# Substitutions in a minibinder against a Selenomonas HPt domain-containing protein

The target is an HPt domain-containing protein from Selenomonas.

Target sequence: MEQLEIKQILSDAGTDYNKGLERFMGNVALYHKFLLKFLDDSSFAKFKESFAASDMEQAAKSVHTLKGTAGNLSLMSLFTAADEMVQALRVGKSSQETGPLAEQVEKVYNETCEAIRKTIK

Starting binder sequence: MKSKEEAREALKKAMEWFLEFGKNFAGPADSEEALKYLNEAEEHLKKIDDEDTEYAYKFTEAFVKYLAIMDPEIAKLFKETMEKKIKAIE

Predicted complex (target, then binder):
């Protein structure tokens, strides 16, 4: 798959591709390999489990880790969704407010990972 | 097109980004051995001097060991890229 097509797929899913590539020293192969490795990141799964168990201390730690990793890879839609959850948990928002945010994190996480998987073909 | 000093700053920022990535990544590299190499890389990063490249090479060596736990091909690509960037600012 050509670089321009990969860039379009990722950009449509909310990745700031040019910024990410620059952070990986302009090395296309290096940046793409790190994006593929993100599929092995466990922070979303840990967040989902802890949030469902009402373990908000662990949920906050896990989504903060997810936010950091997403930011480092320039997965900006995911970074934004994770950041909103981080902020909500920090100030102690109710489940009526945090539930929809958790759904948004999951939706954007799945869309981001689906886009990365498409670049493999 | 960038000055040598701009290239040196960009490389330092890249090393900071990679260390932050390693510290945040929650996955296969979450082992005592991986934490050891990340800590070694961090200590070398703290010693980086604008006047020489010794600790940039040492950061690279330590971070390559961390990456090799995660993916040997990523470690190889990272090593080659870093060594070229470091040589360019010498």
């Amino acid at each position: 798959m050509e670089q321009l097509e990969i860039k379009q797929i990722l950009s449509d899913a909310g990745t700031d591709y040019n910024k990410g590539l620059e952070r990986f020293m302009g090395n296309v192969a290096l940046y793409h390999k790190f994006l593929l490795k993100f599929l092995d990141d466990s922070s979303f799964a840990k967040f989902k489990e802890s949030f469902a168990a009402s373990d908000m201390e662990q949920a906050a730690k896990s989504v903060h880790t997810l936010k950091g990793t997403a930011g480092n890879l320039s997965l900006m839609s995911l970074f934004t969704a994770a950041d909103e959850m981080v902020q909500a948990l920090r100030v102690g928002k109710s489940s009526q407010e945090t539930g929809p945010l958790a759904e948004q994190v999951e939706k954007v996480y799945n869309e981001t990972c689906e886009a990365i998987r498409k670049t493999i073909k | 097109m960038k000055s040598k000093e701009e290239a040196r700053e960009a490389l330092k920022k890249a090393m900071e980004w990679f260390l932050e990535f390693g510290k945040n990544f929650a996955g296969p590299a979450d082992s005592e051995e991986a934490l050891k190499y990340l800590n070694e890389a961090e200590e070398h990063l703290k010693k980086i001097d604008d006047e020489d490249t010794e600790y940039a090479y040492k950061f690279t060596e330590a971070f390559v060991k961390y990456l090799a736990i995660m993916d040997p091909e990523i470690a190889k690509l990272f090593k080659e890229t870093m060594e070229k960037k470091i040589k360019a600012i010498e």

All structures and binding effects here are predicted by computation, and none is measured.

## Helix 1 and its partners in helices 3 and 4

Candidate 1 combines E20V and G27A in helix 1 with L77K in helix 4. Predicted target engagement is greatly reduced relative to the starting binder, which remains the working design. Binder Leu77 lies against target Ala29, Leu30 and Lys33, whereas lysine only grazes target Asn27. A positive charge probably suits this patch poorly, but Val20 also gives up most of the contact with target Asn72, so the cause is not isolated.

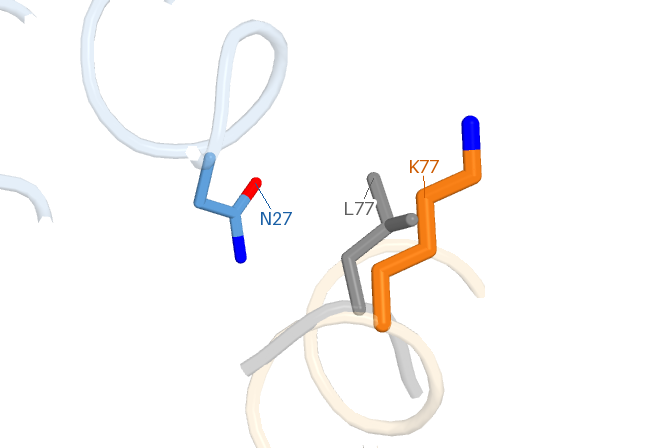
L77K near target Asn27, with the old binder laid onto the new pose (old side chain gray, new one orange, target residues blue). In every panel, a dashed line is a polar contact in that particular model; the description keeps to bonds found in a majority of the models.

Introduce F21S, D71L and L77Y, and the prediction is a steep decline in binding. The candidate has no reliable pose, so its new contacts are unknown. It removes the binder's Phe21 ring from target Phe34, Asn72 and Leu73, and the loop Asp71 charge that pairs with target Lys37. Either loss could matter.

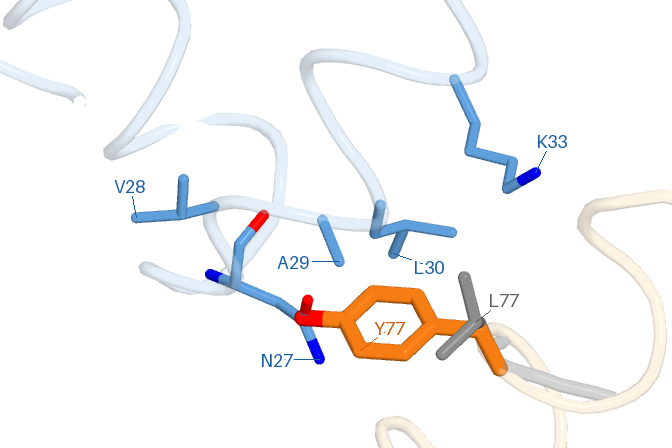
L77Y laid onto the earlier design's pose, with target Asn27, Val28, Ala29, Leu30 and Lys33.

The F21L variant looks like a better binder than the working design in the prediction. Leucine keeps target Phe34 and Asn72 and trades Leu73 for Phe24. Nearby, binder Asn24 gains a hydrogen bond to target Asn72, and binder Phe25 reaches target Thr69. The smaller side chain may let helix 1 settle more comfortably. F21L is carried forward.

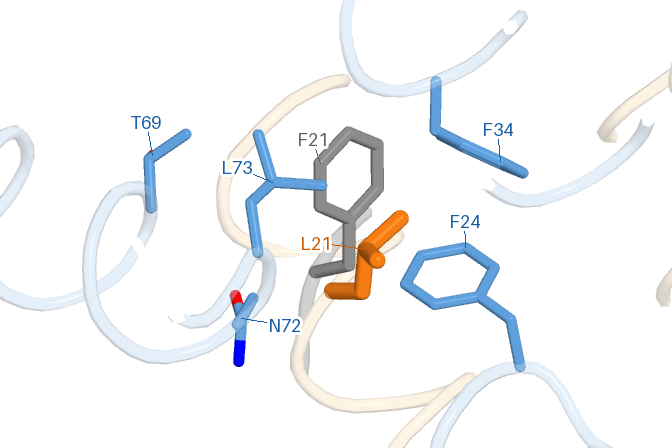
F21L among target Phe24, Phe34, Thr69, Asn72 and Leu73.

If F18I, L21V and N24L are introduced into helix 1, binding is expected to weaken sharply. Binder position 18 exchanges target Met25 for Phe34, Val21 no longer reaches target Phe24, and Leu24 has no polar side chain to bond with target Asn72. The salt bridge to target Lys37 also disappears. These losses cannot be weighed separately, and the candidate is dropped.

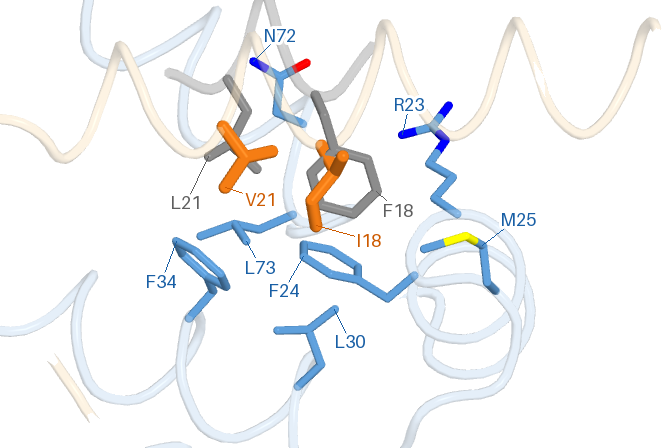
L21V and F18I with target Arg23, Phe24, Met25, Leu30, Phe34 and Asn72.

Computed against the working design, F18Y with N24R and L67M is strongly negative for binding. Binder Tyr18 keeps the old ring's contacts and adds target Leu30, while Arg24 bonds to target Thr69 in place of Asn72. In helix 3, position 67 moves from target Phe34 to Leu30. Binder Ile74 loses target Phe34 and Asp71 loses target Lys37, suggesting a wider disturbance that the new contacts do not repay.

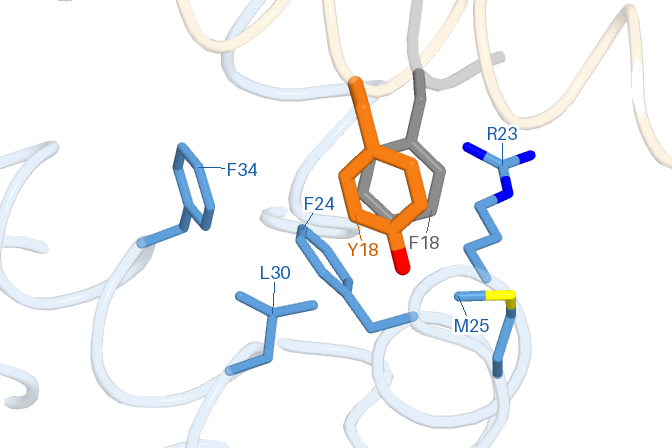
F18Y with target Arg23, Phe24, Met25, Leu30 and Phe34.

## The ends of helix 1 and the surface around target Leu30 and Phe34

Against the target, the G27A variant is predicted to perform better than the working design. Glycine makes no lasting contact, and alanine only brushes target Thr65. However, neighbouring binder Pro28 now rests on that threonine and gains a backbone hydrogen bond to target Lys46. Alanine restricts the backbone more than glycine and may steady this end of helix 1. G27A, whose benefit was not apparent in candidate 1, joins F21L.

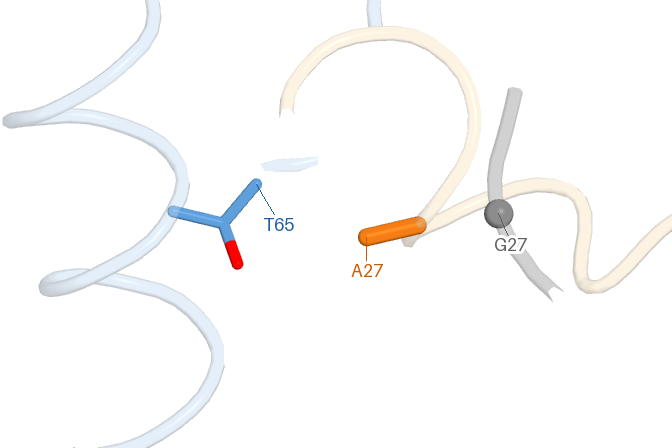
G27A beside target Thr65.

The modelled effect of L67F is a large reduction in engagement relative to the working design. The helix 3 leucine only skims target Phe34, and phenylalanine makes fuller contact. Yet binder Pro28 loses target Lys46 and Thr65, and binder Leu77 loses target Lys33. The added bulk may tilt the binder, buying local contact at the expense of the edges.

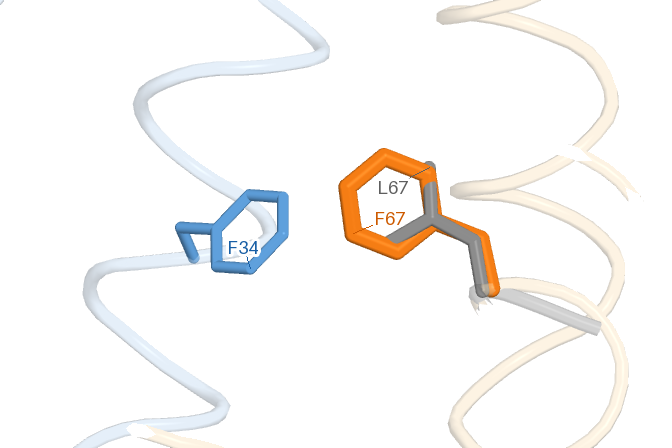
L67F beside target Phe34.

Introduce A10I and what you get is no appreciable shift in predicted binding. Neither alanine nor isoleucine at this early helix 1 position holds a contact with the target, which fits the result. The working design keeps alanine.

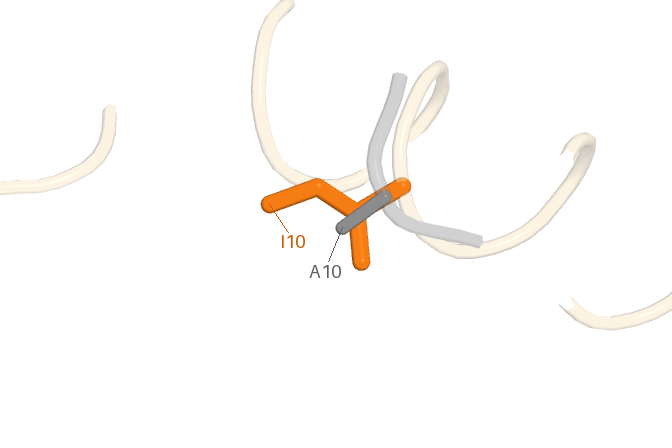
A10I, with no target residue close enough to be drawn.

The F78R variant looks, by computation, like a much worse binder than the working design. Phe78 in helix 4 covers target Met25 and Leu30, but arginine retains only Leu30. Binder Phe18 also loses Met25, and binder Pro28 leaves target Lys46 and Thr65. A charged, flexible side chain is probably a poor replacement for a ring on this nonpolar surface.

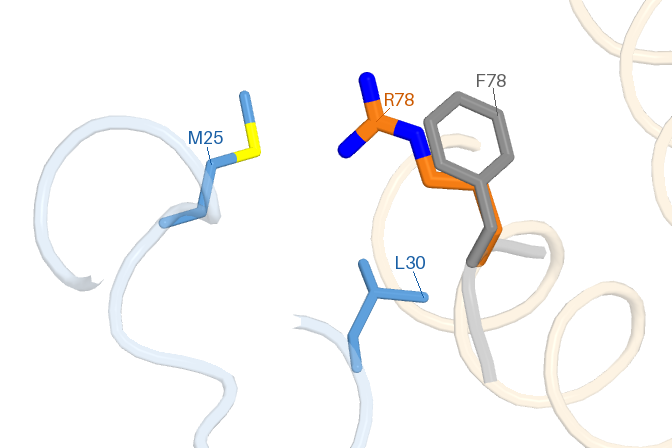
F78R with target Met25 and Leu30.

## Around target Arg23, Met25 and Asn72

If A10I, W17F and E20D are introduced together, binding is predicted to improve. Binder Ile10 stays clear of the target, and Phe17 meets target Arg23, Phe24 and Asn72, as tryptophan does. Binder Asp20 forms a hydrogen bond to Asn72, which the longer glutamate only grazes. Binder Phe18 also gains target Leu30, and Phe25 gains target Phe38. The new bond is a plausible contributor, though neither W17F nor E20D is tested alone. All three substitutions enter the working design.

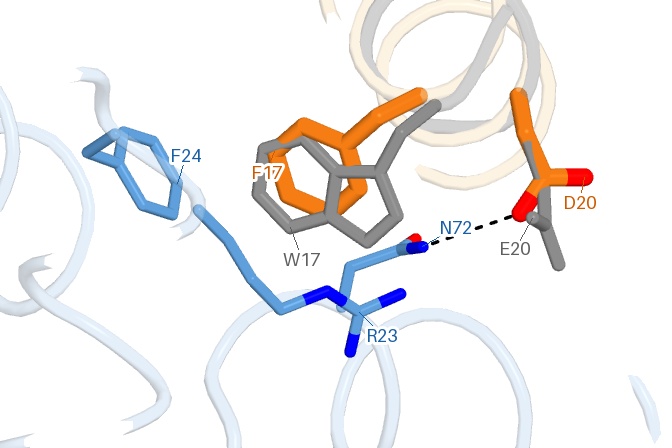
W17F and E20D with target Arg23, Phe24 and Asn72.

Computed against this working design, F78Y is flat for binding and is not kept. Tyrosine covers target Met25 and Leu30 just as phenylalanine does. Together with the arginine result, this suggests that the aromatic ring matters and an added hydroxyl is tolerated.

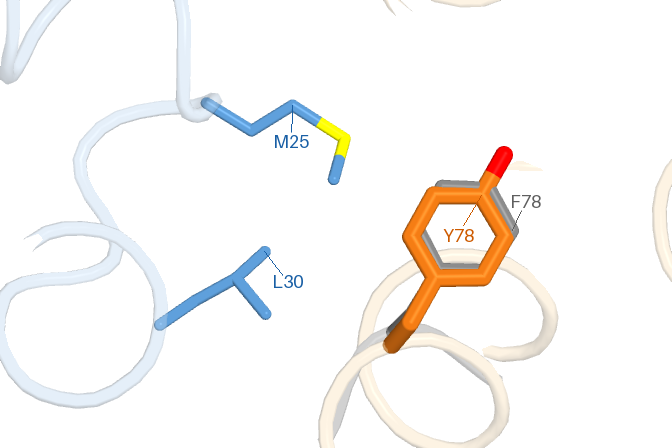
F78Y with target Met25 and Leu30.

The candidate with F17D, L21I and F25L performs far worse than the working design in the prediction. Binder Asp17 forms a salt bridge with target Arg23 but gives up Phe24 and Asn72. Binder Ile21 keeps leucine's partners, whereas Leu25 retains target Phe38 and Thr69 and loses Phe34, Lys37 and Leu73. Hydrogen bonds to target Asn72 and Lys46 also vanish. The new charge pair apparently cannot offset so much lost contact.

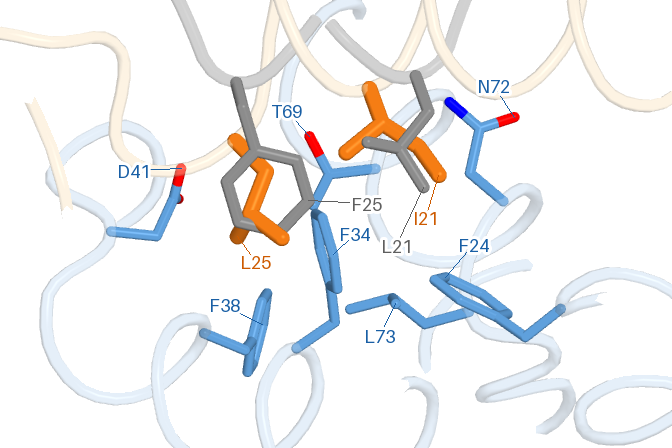
F25L and L21I with target Phe24, Phe34, Phe38, Thr69, Asn72 and Leu73.

The predicted effect of F17Y, N24D and N39D is much weaker engagement than in the working design. Binder Tyr17 keeps target Arg23 but loses Phe24 and Asn72. Binder Asp24 preserves asparagine's contacts, and position 39 in helix 2 has no lasting contact either way. The displaced ring or the added negative charge could be responsible, but the contacts do not readily explain so large a drop.

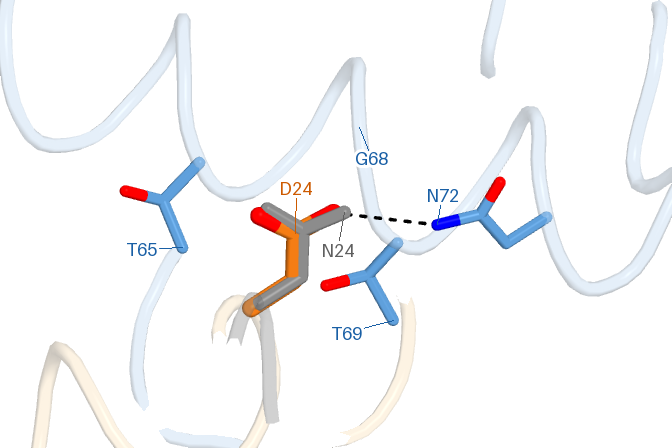
N24D with target Thr65, Gly68, Thr69 and Asn72.

Introduce F17Y, D20S and L21P, and modelled binding falls steeply. Binder Tyr17 bonds to the backbone of target Asn72 but again loses Phe24. Binder Ser20 and Asn24 make no hydrogen bond to Asn72, and Pro21 loses all of leucine's contacts. Proline lacks a backbone amide hydrogen and may distort helix 1, though its share of the decline is unknown.

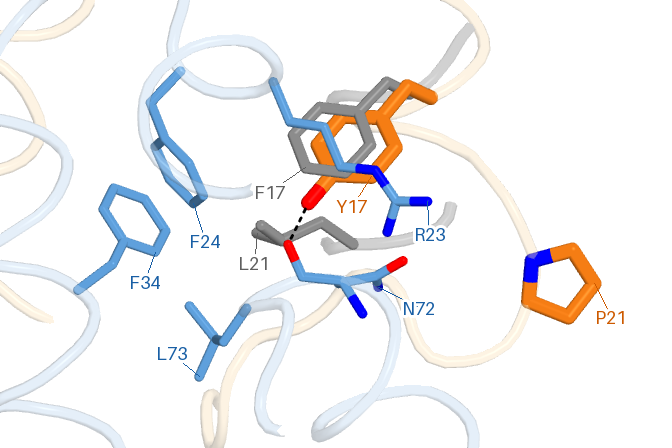
F17Y and L21P with target Arg23, Phe24, Phe34, Asn72 and Leu73.

The L21F reversion looks like a far worse binder than the working design when modelled. Phenylalanine keeps target Phe24, Phe34 and Asn72 and adds Leu73, but its neighbours suffer. Binder Phe18 loses target Leu30, Phe25 loses target Phe34, and Asn24 loses its bond to target Asn72. This agrees with F21L and suggests that the ring crowds the site.

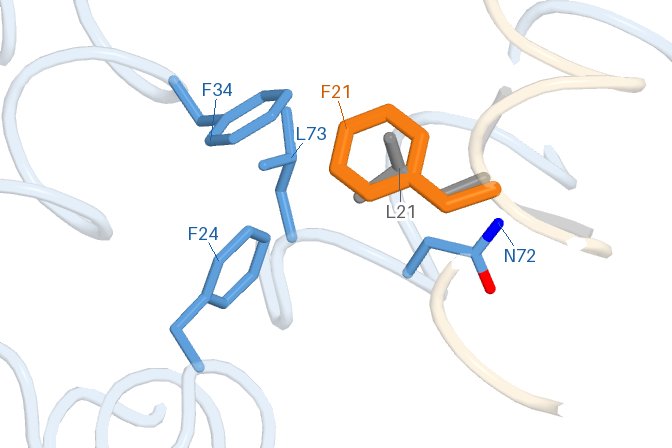
L21F with target Phe24, Phe34, Asn72 and Leu73.

## Helix 4 and the middle and end of helix 1

If I74Y is introduced into helix 4, binding is predicted to weaken. Tyrosine retains isoleucine's contacts with target Lys33, Phe34 and Lys37 and adds a hydrogen bond to the Lys33 backbone. However, binder Met70 loses its backbone bond to target Lys37, and binder Asp71 loses contact with the same lysine. The larger ring may push them apart, and isoleucine stays.

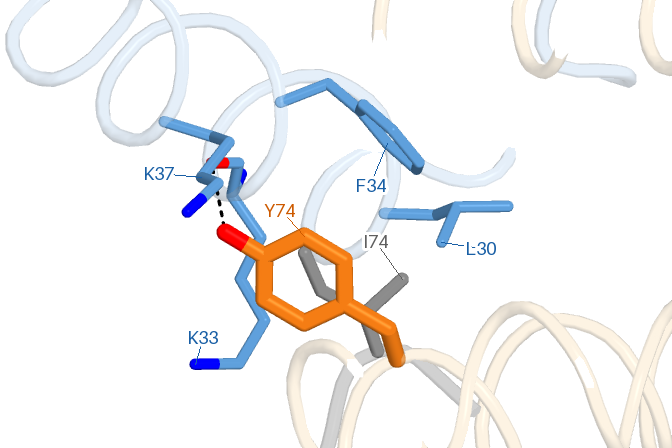
I74Y with target Leu30, Lys33, Phe34 and Lys37.

For F18V, N24Y and L77I, the computed outcome against the working design is strongly negative. Binder Val18 loses the ring's hold on target Phe24, Met25 and Leu30. Binder Tyr24 gains target Thr65 but forfeits the Asn72 bond, while Ile77 keeps target Leu30 without Ala29 or Lys33. Thinner hydrophobic cover is a likely factor, although no substitution is isolated.

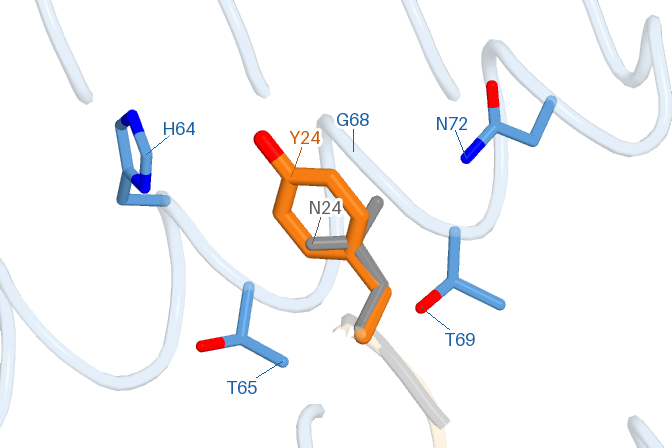
N24Y with target His64, Thr65, Gly68, Thr69 and Asn72.

Against the target, the P28A variant is expected to perform on par with the working design. Alanine gives up proline's packing against target Lys46 and Thr65, but keeps the backbone bond to Lys46 and adds one to Ser42. Binder Asp30 gains a salt bridge to that lysine, while Phe25 loses target Leu73. Gains and losses seem to balance, and proline stays.

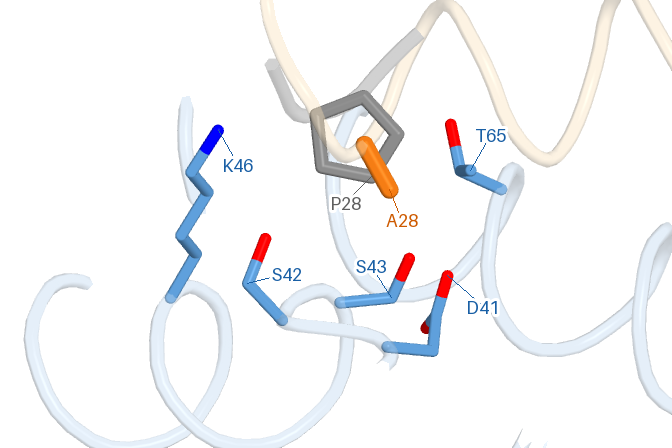
P28A with target Asp41, Ser42, Ser43, Lys46 and Thr65.

With L21T, predicted target engagement is comparable to that of the working design. Threonine loses target Phe24, keeps Phe34 and Asn72, and adds a hydrogen bond to Asn72. That bond may compensate for the reduced packing, so this position need not be purely hydrophobic. Leucine is retained.

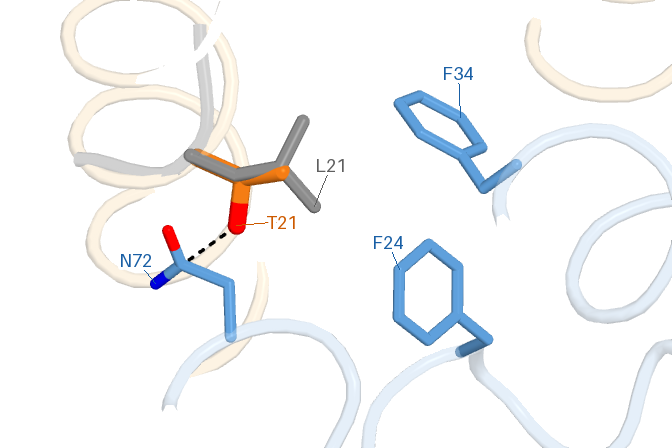
L21T with target Phe24, Phe34 and Asn72.

## The whole interface

The best design carries A10I, W17F, E20D, F21L and G27A. It is predicted to bind far better than the starting binder, and its interface is modelled with confidence.

Final sequence: MKSKEEAREILKKAMEFFLDLGKNFAAPADSEEALKYLNEAEEHLKKIDDEDTEYAYKFTEAFVKYLAIMDPEIAKLFKETMEKKIKAIE

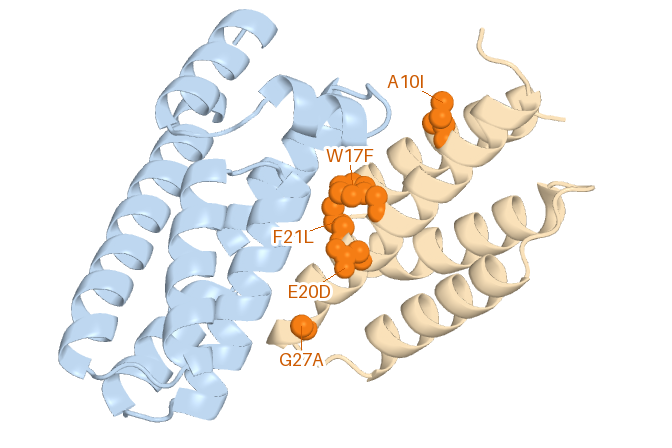
The final complex, with the target pale blue, the binder pale orange and side chains that differ from the start as orange spheres.

The predictions favor a binder whose helix 1 lays Phe17, Phe18 and Phe25 across the target surface around Phe24, Met25, Phe34 and Phe38. Every candidate replacing these phenylalanines fares much worse, though always with other substitutions present. The evidence at binder position 21 is more direct: leucine or threonine suits it, and phenylalanine does not. Short polar side chains at binder positions 20 and 24 supply hydrogen bonds to target Asn72, and alanine at 27 appears to help the adjacent backbone reach target Lys46.

In binder helices 3 and 4, the predictions favor leucine at 67 and isoleucine at 74 over larger rings, and phenylalanine or tyrosine at 78 over arginine. Binder Leu77 covers target Ala29, Leu30 and Lys33, while Glu73, never varied, pairs with that lysine. Overall, the predictions argue against extra bulk at binder positions 21, 67 and 74, positive charge near target Leu30, and any new contact that costs neighbouring residues theirs.